The target was a Roadblock/LAMTOR2 domain-containing protein from a Thermoprotei archaeon.

Target sequence: MSSRYDQMKETLLKLIKDNPHIDFAEIVSTDGLPIISSIDSPEEESKIAAMAAAISGVAERFATELKKGKIDQVSLFADNGGVIIVSITPEAYLAVTFTAGAKLGLILHDINMTRRKLSEFMS

Starting nanobody (VHH), numbered sequentially along the chain: QVQLVETGGGLVQAGGSLRLSCAASGRIDEILAMAWFRQAPGTEREFVALITGDGRTHYADSVKGRFVISRDNDKNMAYLQMNSLKSEDTAIYYCGAHILVPDPSGKKVELKFYWGQGTQVTVSS

Structure prediction before any mutation:
Amino acid sequence: MSSRYDQMKETLLKLIKDNPHIDFAEIVSTDGLPIISSIDSPEEESKIAAMAAAISGVAERFATELKKGKIDQVSLFADNGGVIIVSITPEAYLAVTFTAGAKLGLILHDINMTRRKLSEFMS
Amino acid sequence: QVQLVETGGGLVQAGGSLRLSCAASGRIDEILAMAWFRQAPGTEREFVALITGDGRTHYADSVKGRFVISRDNDKNMAYLQMNSLKSEDTAIYYCGAHILVPDPSGKKVELKFYWGQGTQVTVSS
Repeated sequence: MSSRYDQMKETLLKLIKDNPHIDFAEIVSTDGLPIISSIDSPEEESKIAAMAAAISGVAERFATELKKGKIDQVSLFADNGGVIIVSITPEAYLAVTFTAGAKLGLILHDINMTRRKLSEFMS
Repeated sequence: QVQLVETGGGLVQAGGSLRLSCAASGRIDEILAMAWFRQAPGTEREFVALITGDGRTHYADSVKGRFVISRDNDKNMAYLQMNSLKSEDTAIYYCGAHILVPDPSGKKVELKFYWGQGTQVTVSS
């Protein structure tokens, strides 16, 4: 019987396997710490975790100031790909990076399925 | 009911070594990550090291190569081996952990973050 950690790791790996344009997925704490990652690159894991928390914190302040409520998702689109950050629980985000050419509707569908499954392991 | 308790702090001369321990106890489903932070007077608490459930480690640049984090999953323990200590390493060191805690029924869990009480490390010249 596998641990919840192992099952969540496998869930991240399946997201990568099913989506060729997704190159990195990570569960990160709201304090900017890596918890579970799809790759074995400690420096990249730590950098992405810190940046995801920082961006989400600024987005949360912005939404609060504009009276829009709590942030559910942050999406960044750049020349060579993008980043999507979604809330899993009040304590954790799922951060996903993807390359240019991704079919956004497809990857968003799979990201949302993934965060729901991750939420089940954490709630 | 979950507690984190740090031990192993103390006074040490520059260039010396010290080993910190953190024990997690209470009603725990699973610990997803254990970490060490530190806080010197007049500063913000800063990240030092983290170890995940599968043993992956992460370090702040200021301690990389000098500190080693490890864990014993069977005992819910984490350790921080601190080598080549410098005066700027003087701080209160806090253990932290992302823990899945069972609800009263035992059928569901909730992810929570816990802090220990801290242990003082003082590095003298």

All structures, and every gain, loss or lack of change described here, were computed rather than measured.

## Mutant 1: position 109

Glycine in place of Val109, in CDR3 of the nanobody, gave a predicted loss relative to the starting design, which served as the first baseline. Valine had packed against target Arg4 and Met122. Glycine kept only the backbone hydrogen bond to target Ser123, and nanobody Leu100 also lost contact with Met122. New hydrogen bonds from nanobody Lys108 and Leu111 apparently could not offset the missing side chain or glycine's greater flexibility.

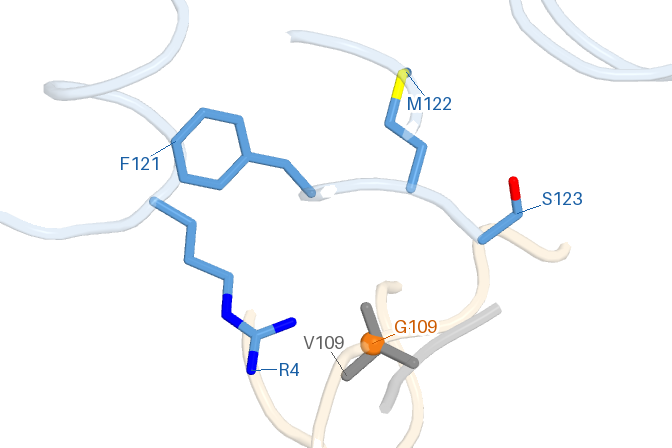
Glycine in place of Val109 near target Arg4, Met122 and Ser123, with the old side chain gray, the new one orange and target residues blue. These views use one predicted model apiece and draw its polar contacts as dashes; only those that persist from model to model count as bonds in the text.

## Mutant 2: positions 29 and 100

Valine in place of Asp29 (CDR1), together with phenylalanine in place of Leu100 (CDR3), was predicted to destabilize the complex strongly. The salt bridge from position 29 to target Arg4 disappeared. Phenylalanine kept leucine's contacts with target Arg4 and Met122 and also reached Met8, while nanobody Leu32 lost its own contact with Met8. The ring may have crowded its neighbor, but the two substitutions were not tested separately.

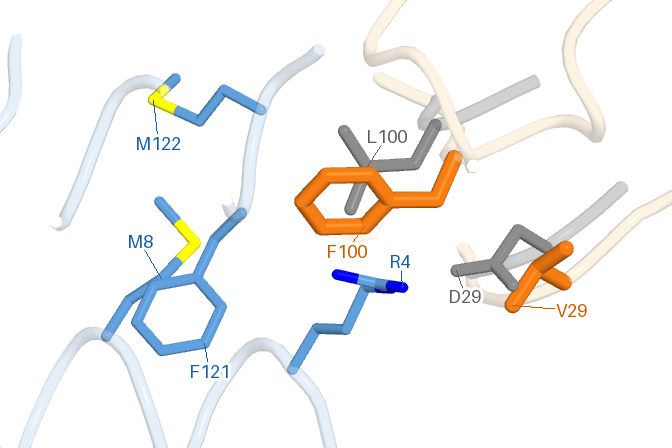
Valine in place of Asp29 and phenylalanine in place of Leu100, with target Arg4, Met8 and Met122.

## Mutant 3: position 58

With arginine in place of His58 in CDR2, the predicted loss was large. Both residues packed against target Pro34, Pro42 and Glu45. Histidine, however, had hydrogen-bonded to Glu45, Ser46 and the Pro42 backbone, whereas arginine offered a salt bridge to Glu45 instead. Nanobody Leu50 also lost contact with target Leu33. A compact ring with well-placed polar atoms seemed to suit this site better than a long, charged chain.

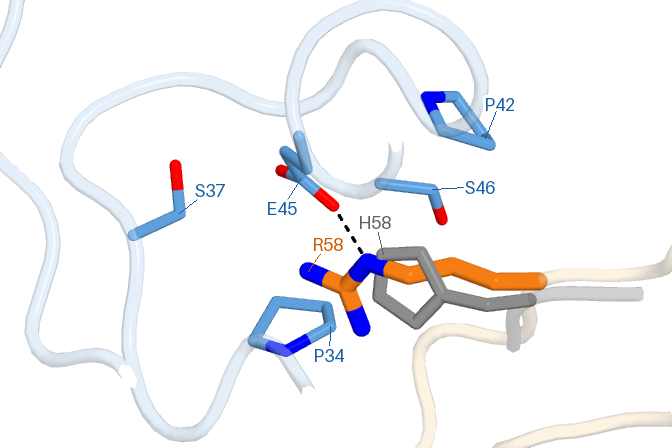
Arginine in place of His58, with target Pro34, Pro42, Glu45 and Ser46.

## Mutant 4: position 32

Aspartate in place of Leu32 in CDR1 produced a large predicted loss. Leucine had rested on a hydrophobic patch formed by target Tyr5, Met8 and Ile35. The mutant could not be placed reliably on the target, so its contacts were unknown. A carboxylate would probably pay heavily for shedding water against such a nonpolar surface.

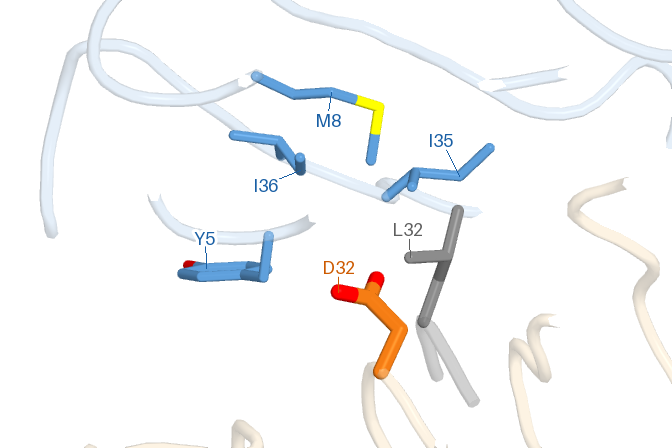
Aspartate in place of Leu32, with target Tyr5, Met8 and Ile35.

## Mutant 5: position 30

Valine in place of Glu30 in CDR1 was predicted to destabilize the complex. Glutamate had hydrogen-bonded to target Ser3 and to the backbone of Arg4 and Tyr5, and had packed against the latter two. Valine retained only the Arg4 packing, and nanobody Thr52 no longer packed on Tyr5. Backbone amides at the start of a helix, as here, favor an acceptor such as a carboxylate, which likely explained the result.

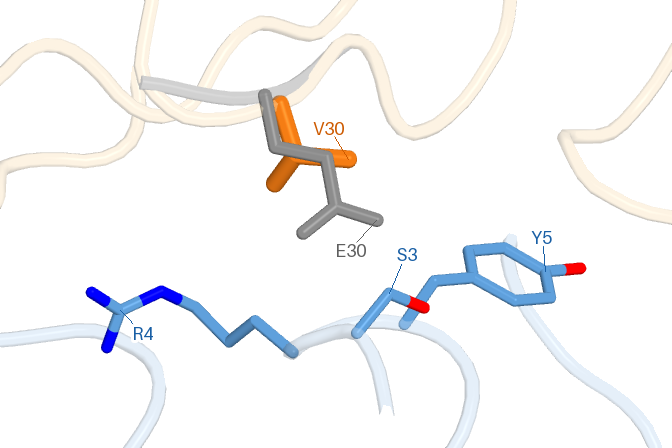
Valine in place of Glu30, with target Ser3, Arg4 and Tyr5.

## Mutant 6: position 53

Arginine in place of Gly53 in CDR2 yielded a predicted gain. Glycine had only grazed target Tyr5, whereas arginine packed against it. A long, flexible side chain with a flat guanidinium group can lie along an aromatic ring, which may have outweighed the loss of packing between nanobody Glu30 and target Arg4 and of the salt bridge between nanobody Arg56 and target Asp40. This mutant became the baseline.

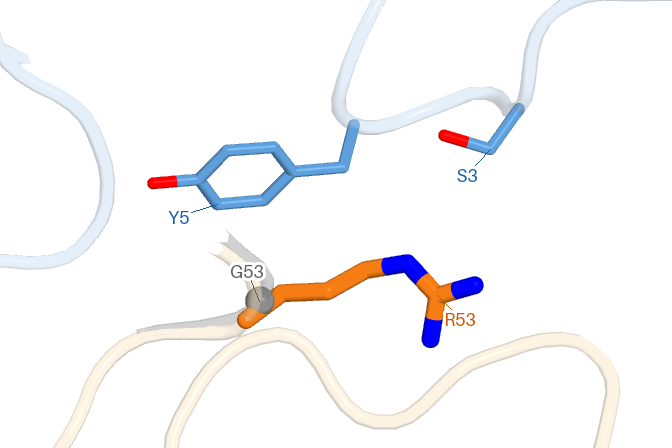
Arginine in place of Gly53, with target Ser3 and Tyr5.

## Mutant 7: position 29

Threonine in place of Asp29 left predicted stability essentially unchanged. The salt bridge to target Arg4 gave way to a marginal contact, while nanobody Glu30 regained packing on Arg4 and nanobody Leu111 reached target Met122. Either the salt bridge contributed little or these contacts compensated for it. The baseline kept aspartate.

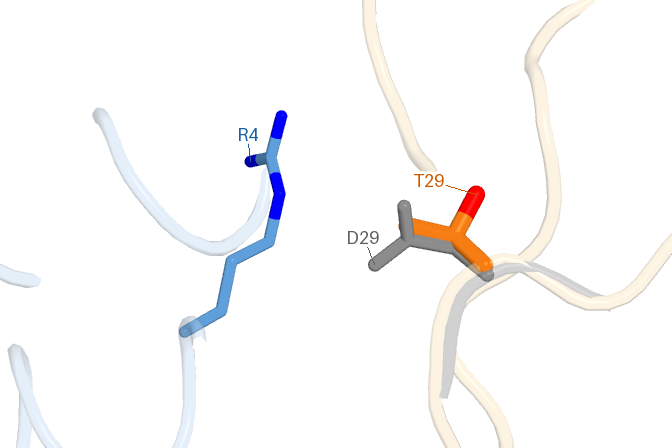
Threonine in place of Asp29, with target Arg4.

## Mutant 8: position 53

Valine in place of Arg53 led to a large predicted loss. Valine still packed against target Tyr5, so contact with that ring was not sufficient. The neighboring nanobody Asp54 lost its salt bridge to target Lys9 and came close to the like-charged target Asp40. A β-branched residue may have distorted a loop that accommodated both glycine and arginine.

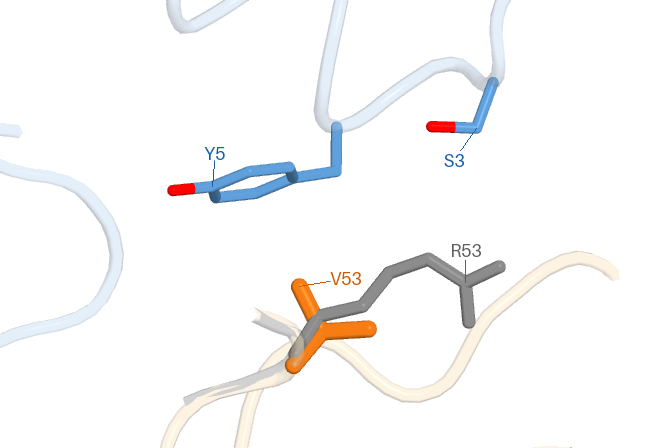
Valine in place of Arg53, with target Ser3 and Tyr5.

## Mutant 9: position 111

Valine in place of Leu111 in CDR3 was predicted to destabilize the complex greatly. Leucine had packed against target Glu91, and the mutant gave no dependable model of the complex. Shorter reach or branching near the backbone might have mattered, but the modest original contact did not explain so large an effect.

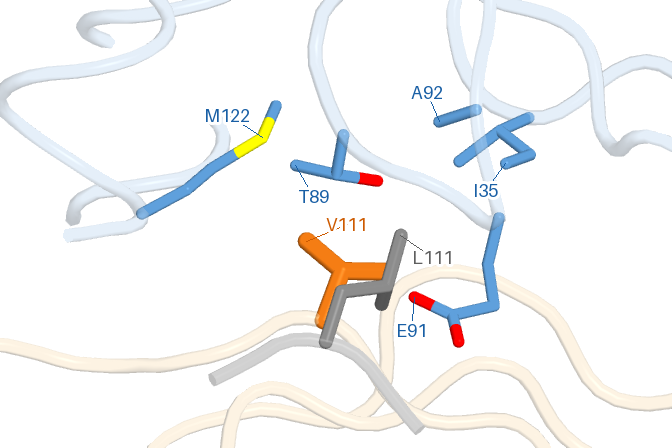
Valine in place of Leu111, with target Ile35, Glu91 and Met122.

## Mutant 10: positions 50 and 113

Isoleucine in place of Leu50 (CDR2) and methionine in place of Phe113 (CDR3) together gave a predicted loss. Isoleucine packed against target Leu33 as leucine had. Position 113 stayed peripheral, brushing target Asp31 and Glu91 instead of Leu33, and nanobody Leu111 even added contacts with target Met122. The contacts offered no clear explanation, and neither substitution could be singled out.

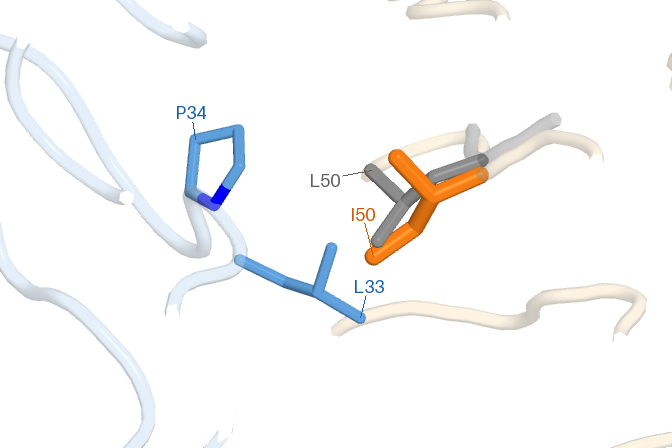
Isoleucine in place of Leu50, with target Leu33 and Pro34.

## Mutant 11: positions 52 and 98

Serine in place of Thr52 (CDR2), combined with phenylalanine in place of His98 (CDR3), was predicted to stabilize the complex. Serine preserved the packing on target Tyr5. Phenylalanine kept histidine's contacts with target Ser29 and Ile35 and added Leu33, a plausible benefit of a nonpolar ring on a largely hydrophobic surface. Among other shifts, nanobody Arg56 recovered its salt bridge to target Asp40. Their individual contributions were unresolved, and both substitutions entered the baseline.

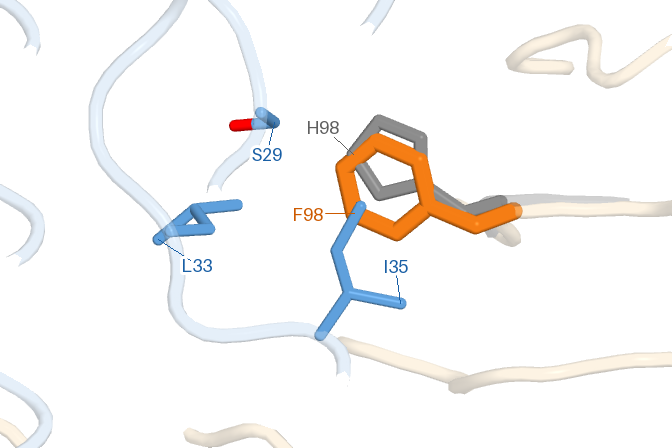
Phenylalanine in place of His98, with target Ser29, Leu33 and Ile35.

## Mutant 12: position 98

For serine in place of Phe98, a large loss was predicted. The mutant's position on the target was uncertain, but a small polar side chain would presumably leave the surface of target Ser29, Leu33 and Ile35 uncovered. Histidine and phenylalanine had both packed here, suggesting a need for ring-sized bulk.

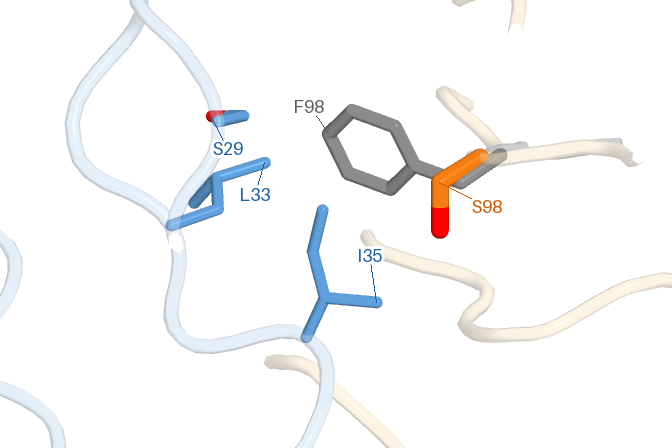
Serine in place of Phe98, with target Ser29, Leu33 and Ile35.

## Mutant 13: positions 54 and 56

Valine in place of Asp54 and proline in place of Arg56, both in CDR2, were predicted to destabilize the complex markedly. Aspartate had formed a salt bridge with target Lys9, arginine had formed them with target Asp40 and Glu45, and both had hydrogen-bonded to target Tyr5. Valine kept only packing on Tyr5, and proline scarcely reached the acidic residues. Dismantling this polar network probably cost more than was recovered by removing the repulsion between Arg56 and Lys9.

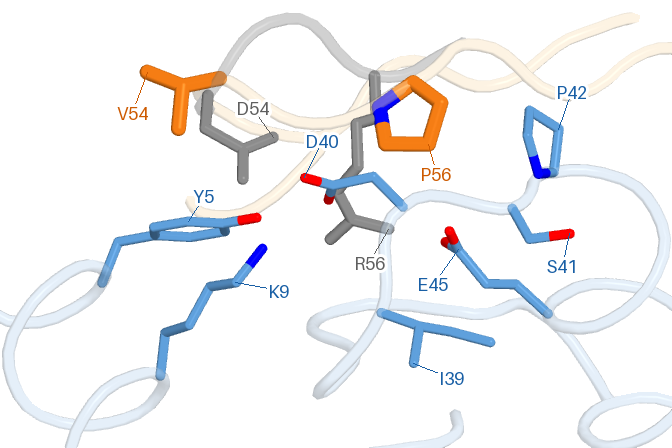
Valine in place of Asp54 and proline in place of Arg56, with target Tyr5, Lys9, Asp40 and Glu45.

## Mutant 14: positions 30 and 110

Serine in place of Glu30 (CDR1), with leucine in place of Glu110 (CDR3), resulted in a large predicted loss. No trustworthy arrangement of the complex emerged. Serine may have been too short to reproduce glutamate's hydrogen bonds to target Ser3, Arg4 and Tyr5, consistent with mutant 5. Glu110 had only skimmed target Met122 and Ser123, although a contribution from its replacement could not be excluded.

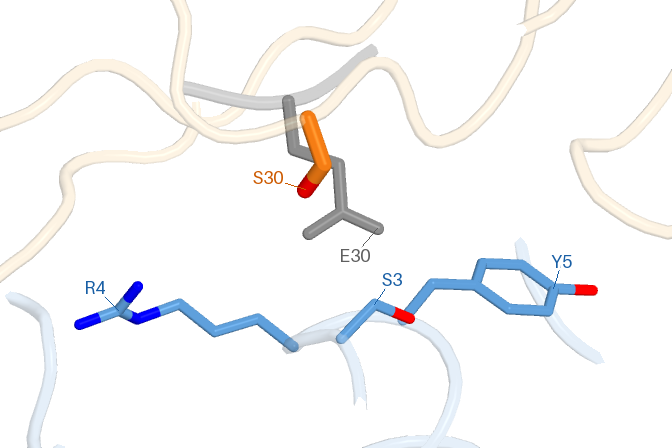
Serine in place of Glu30, with target Ser3, Arg4 and Tyr5.

## Mutant 15: positions 56 and 100

Phenylalanine in place of Arg56 (CDR2) and tyrosine in place of Leu100 (CDR3) also brought a large predicted loss. The binding mode could not be modelled with confidence. Phenylalanine could not supply arginine's salt bridges to target Asp40 and Glu45, and tyrosine may have fitted poorly where leucine met target Arg4 and Met122. Either substitution, or both, could have been responsible.

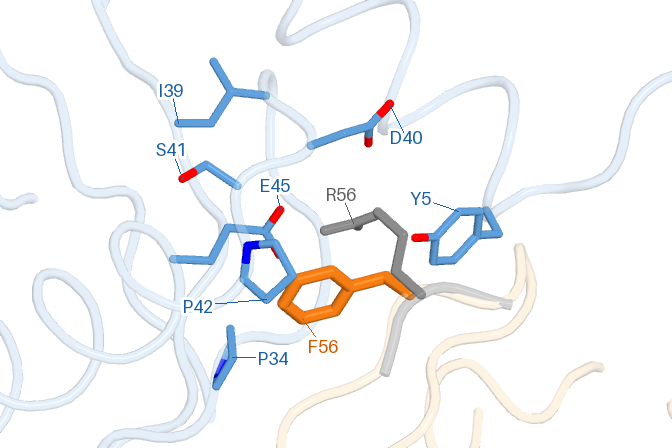
Phenylalanine in place of Arg56, laid onto the earlier design's pose, with target Tyr5, Asp40 and Glu45.

## Mutant 16: position 100

Histidine in place of Leu100 was predicted to destabilize the complex substantially. Histidine still packed against target Arg4 and hydrogen-bonded to the backbone of target Phe121, but lost Met122. Nanobody Glu30, Ser52 and Val109 also lost packing contacts. Every mutant with a ring at position 100 had fared poorly, suggesting a preference for an aliphatic side chain, although only this one isolated the position.

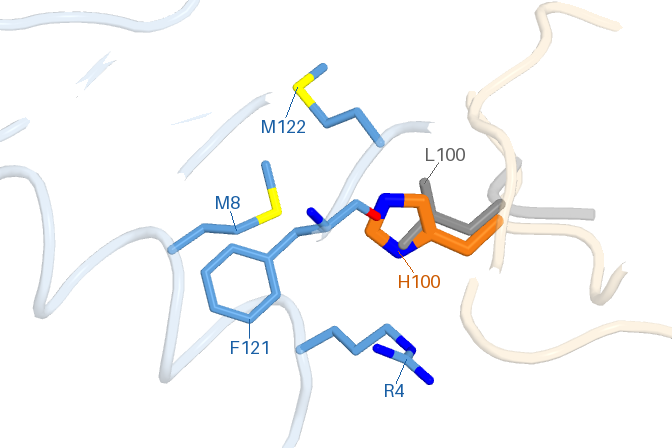
Histidine in place of Leu100, with target Arg4, Phe121 and Met122.

## Mutant 17: position 109

With proline in place of Val109, a gain was predicted. Proline kept the packing on target Arg4 and the backbone hydrogen bond to target Ser123, but not the Met122 contact. Nanobody Leu111 lost a backbone hydrogen bond to Met122, while nanobody Lys108 gained a hydrogen bond to the target Ser119 backbone and packing on Glu120. Given the loss with glycine, a stiffer loop that still met Arg4 was a plausible explanation. This mutant became the baseline.

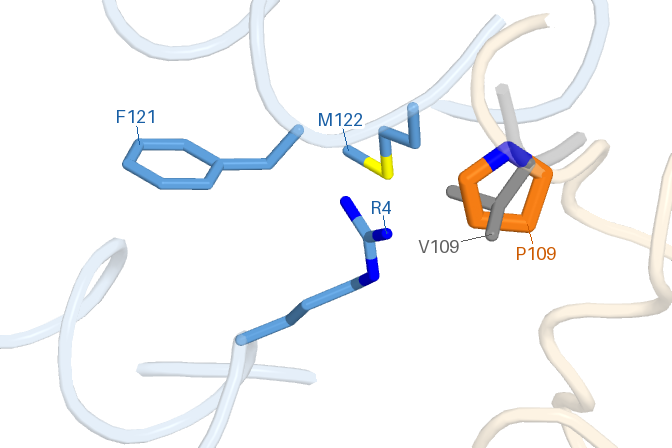
Proline in place of Val109, with target Arg4, Phe121 and Met122.

## Final design and target preferences

The best design overall carried serine in place of Thr52, arginine in place of Gly53, phenylalanine in place of His98 and proline in place of Val109. It showed a large predicted gain over the starting nanobody, and its interface was modelled with confidence.

Final sequence: QVQLVETGGGLVQAGGSLRLSCAASGRIDEILAMAWFRQAPGTEREFVALISRDGRTHYADSVKGRFVISRDNDKNMAYLQMNSLKSEDTAIYYCGAFILVPDPSGKKPELKFYWGQGTQVTVSS

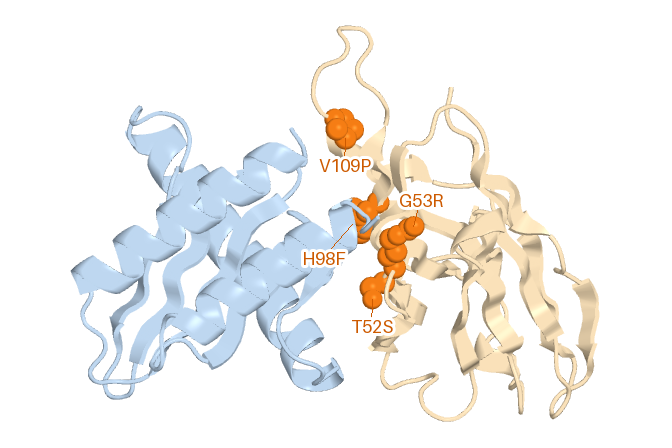
The final complex, with the target pale blue, the nanobody pale orange and side chains that differ from the start as orange spheres.

The predictions favored nonpolar cover for the target's hydrophobic surface. Nanobody Leu32 lay on target Tyr5, Met8 and Ile35, nanobody Phe98 on target Leu33 and Ile35, and nanobody Phe37, Phe47 and Leu50 around target Leu33. In CDR3, leucine was preferred at positions 100 and 111, near target Met122, and proline at 109, against target Arg4.

Polar contacts were favored where they matched the target's geometry and charge. Nanobody Glu30 capped the helix at target Arg4 and Tyr5, nanobody His58 hydrogen-bonded to target Glu45 and Ser46, and nanobody Arg53 packed on target Tyr5. Nanobody Asp54 and Arg56, tested only in double mutants, complemented target Lys9 and the Asp40–Glu45 pair, respectively. The salt bridge from nanobody Asp29 appeared dispensable.

The predictions disfavored a negative charge at nanobody position 32, a small polar residue at 98, rings at 100, glycine at 109, valine at 30, 53 or 111, and arginine at 58, even though that arginine formed a salt bridge.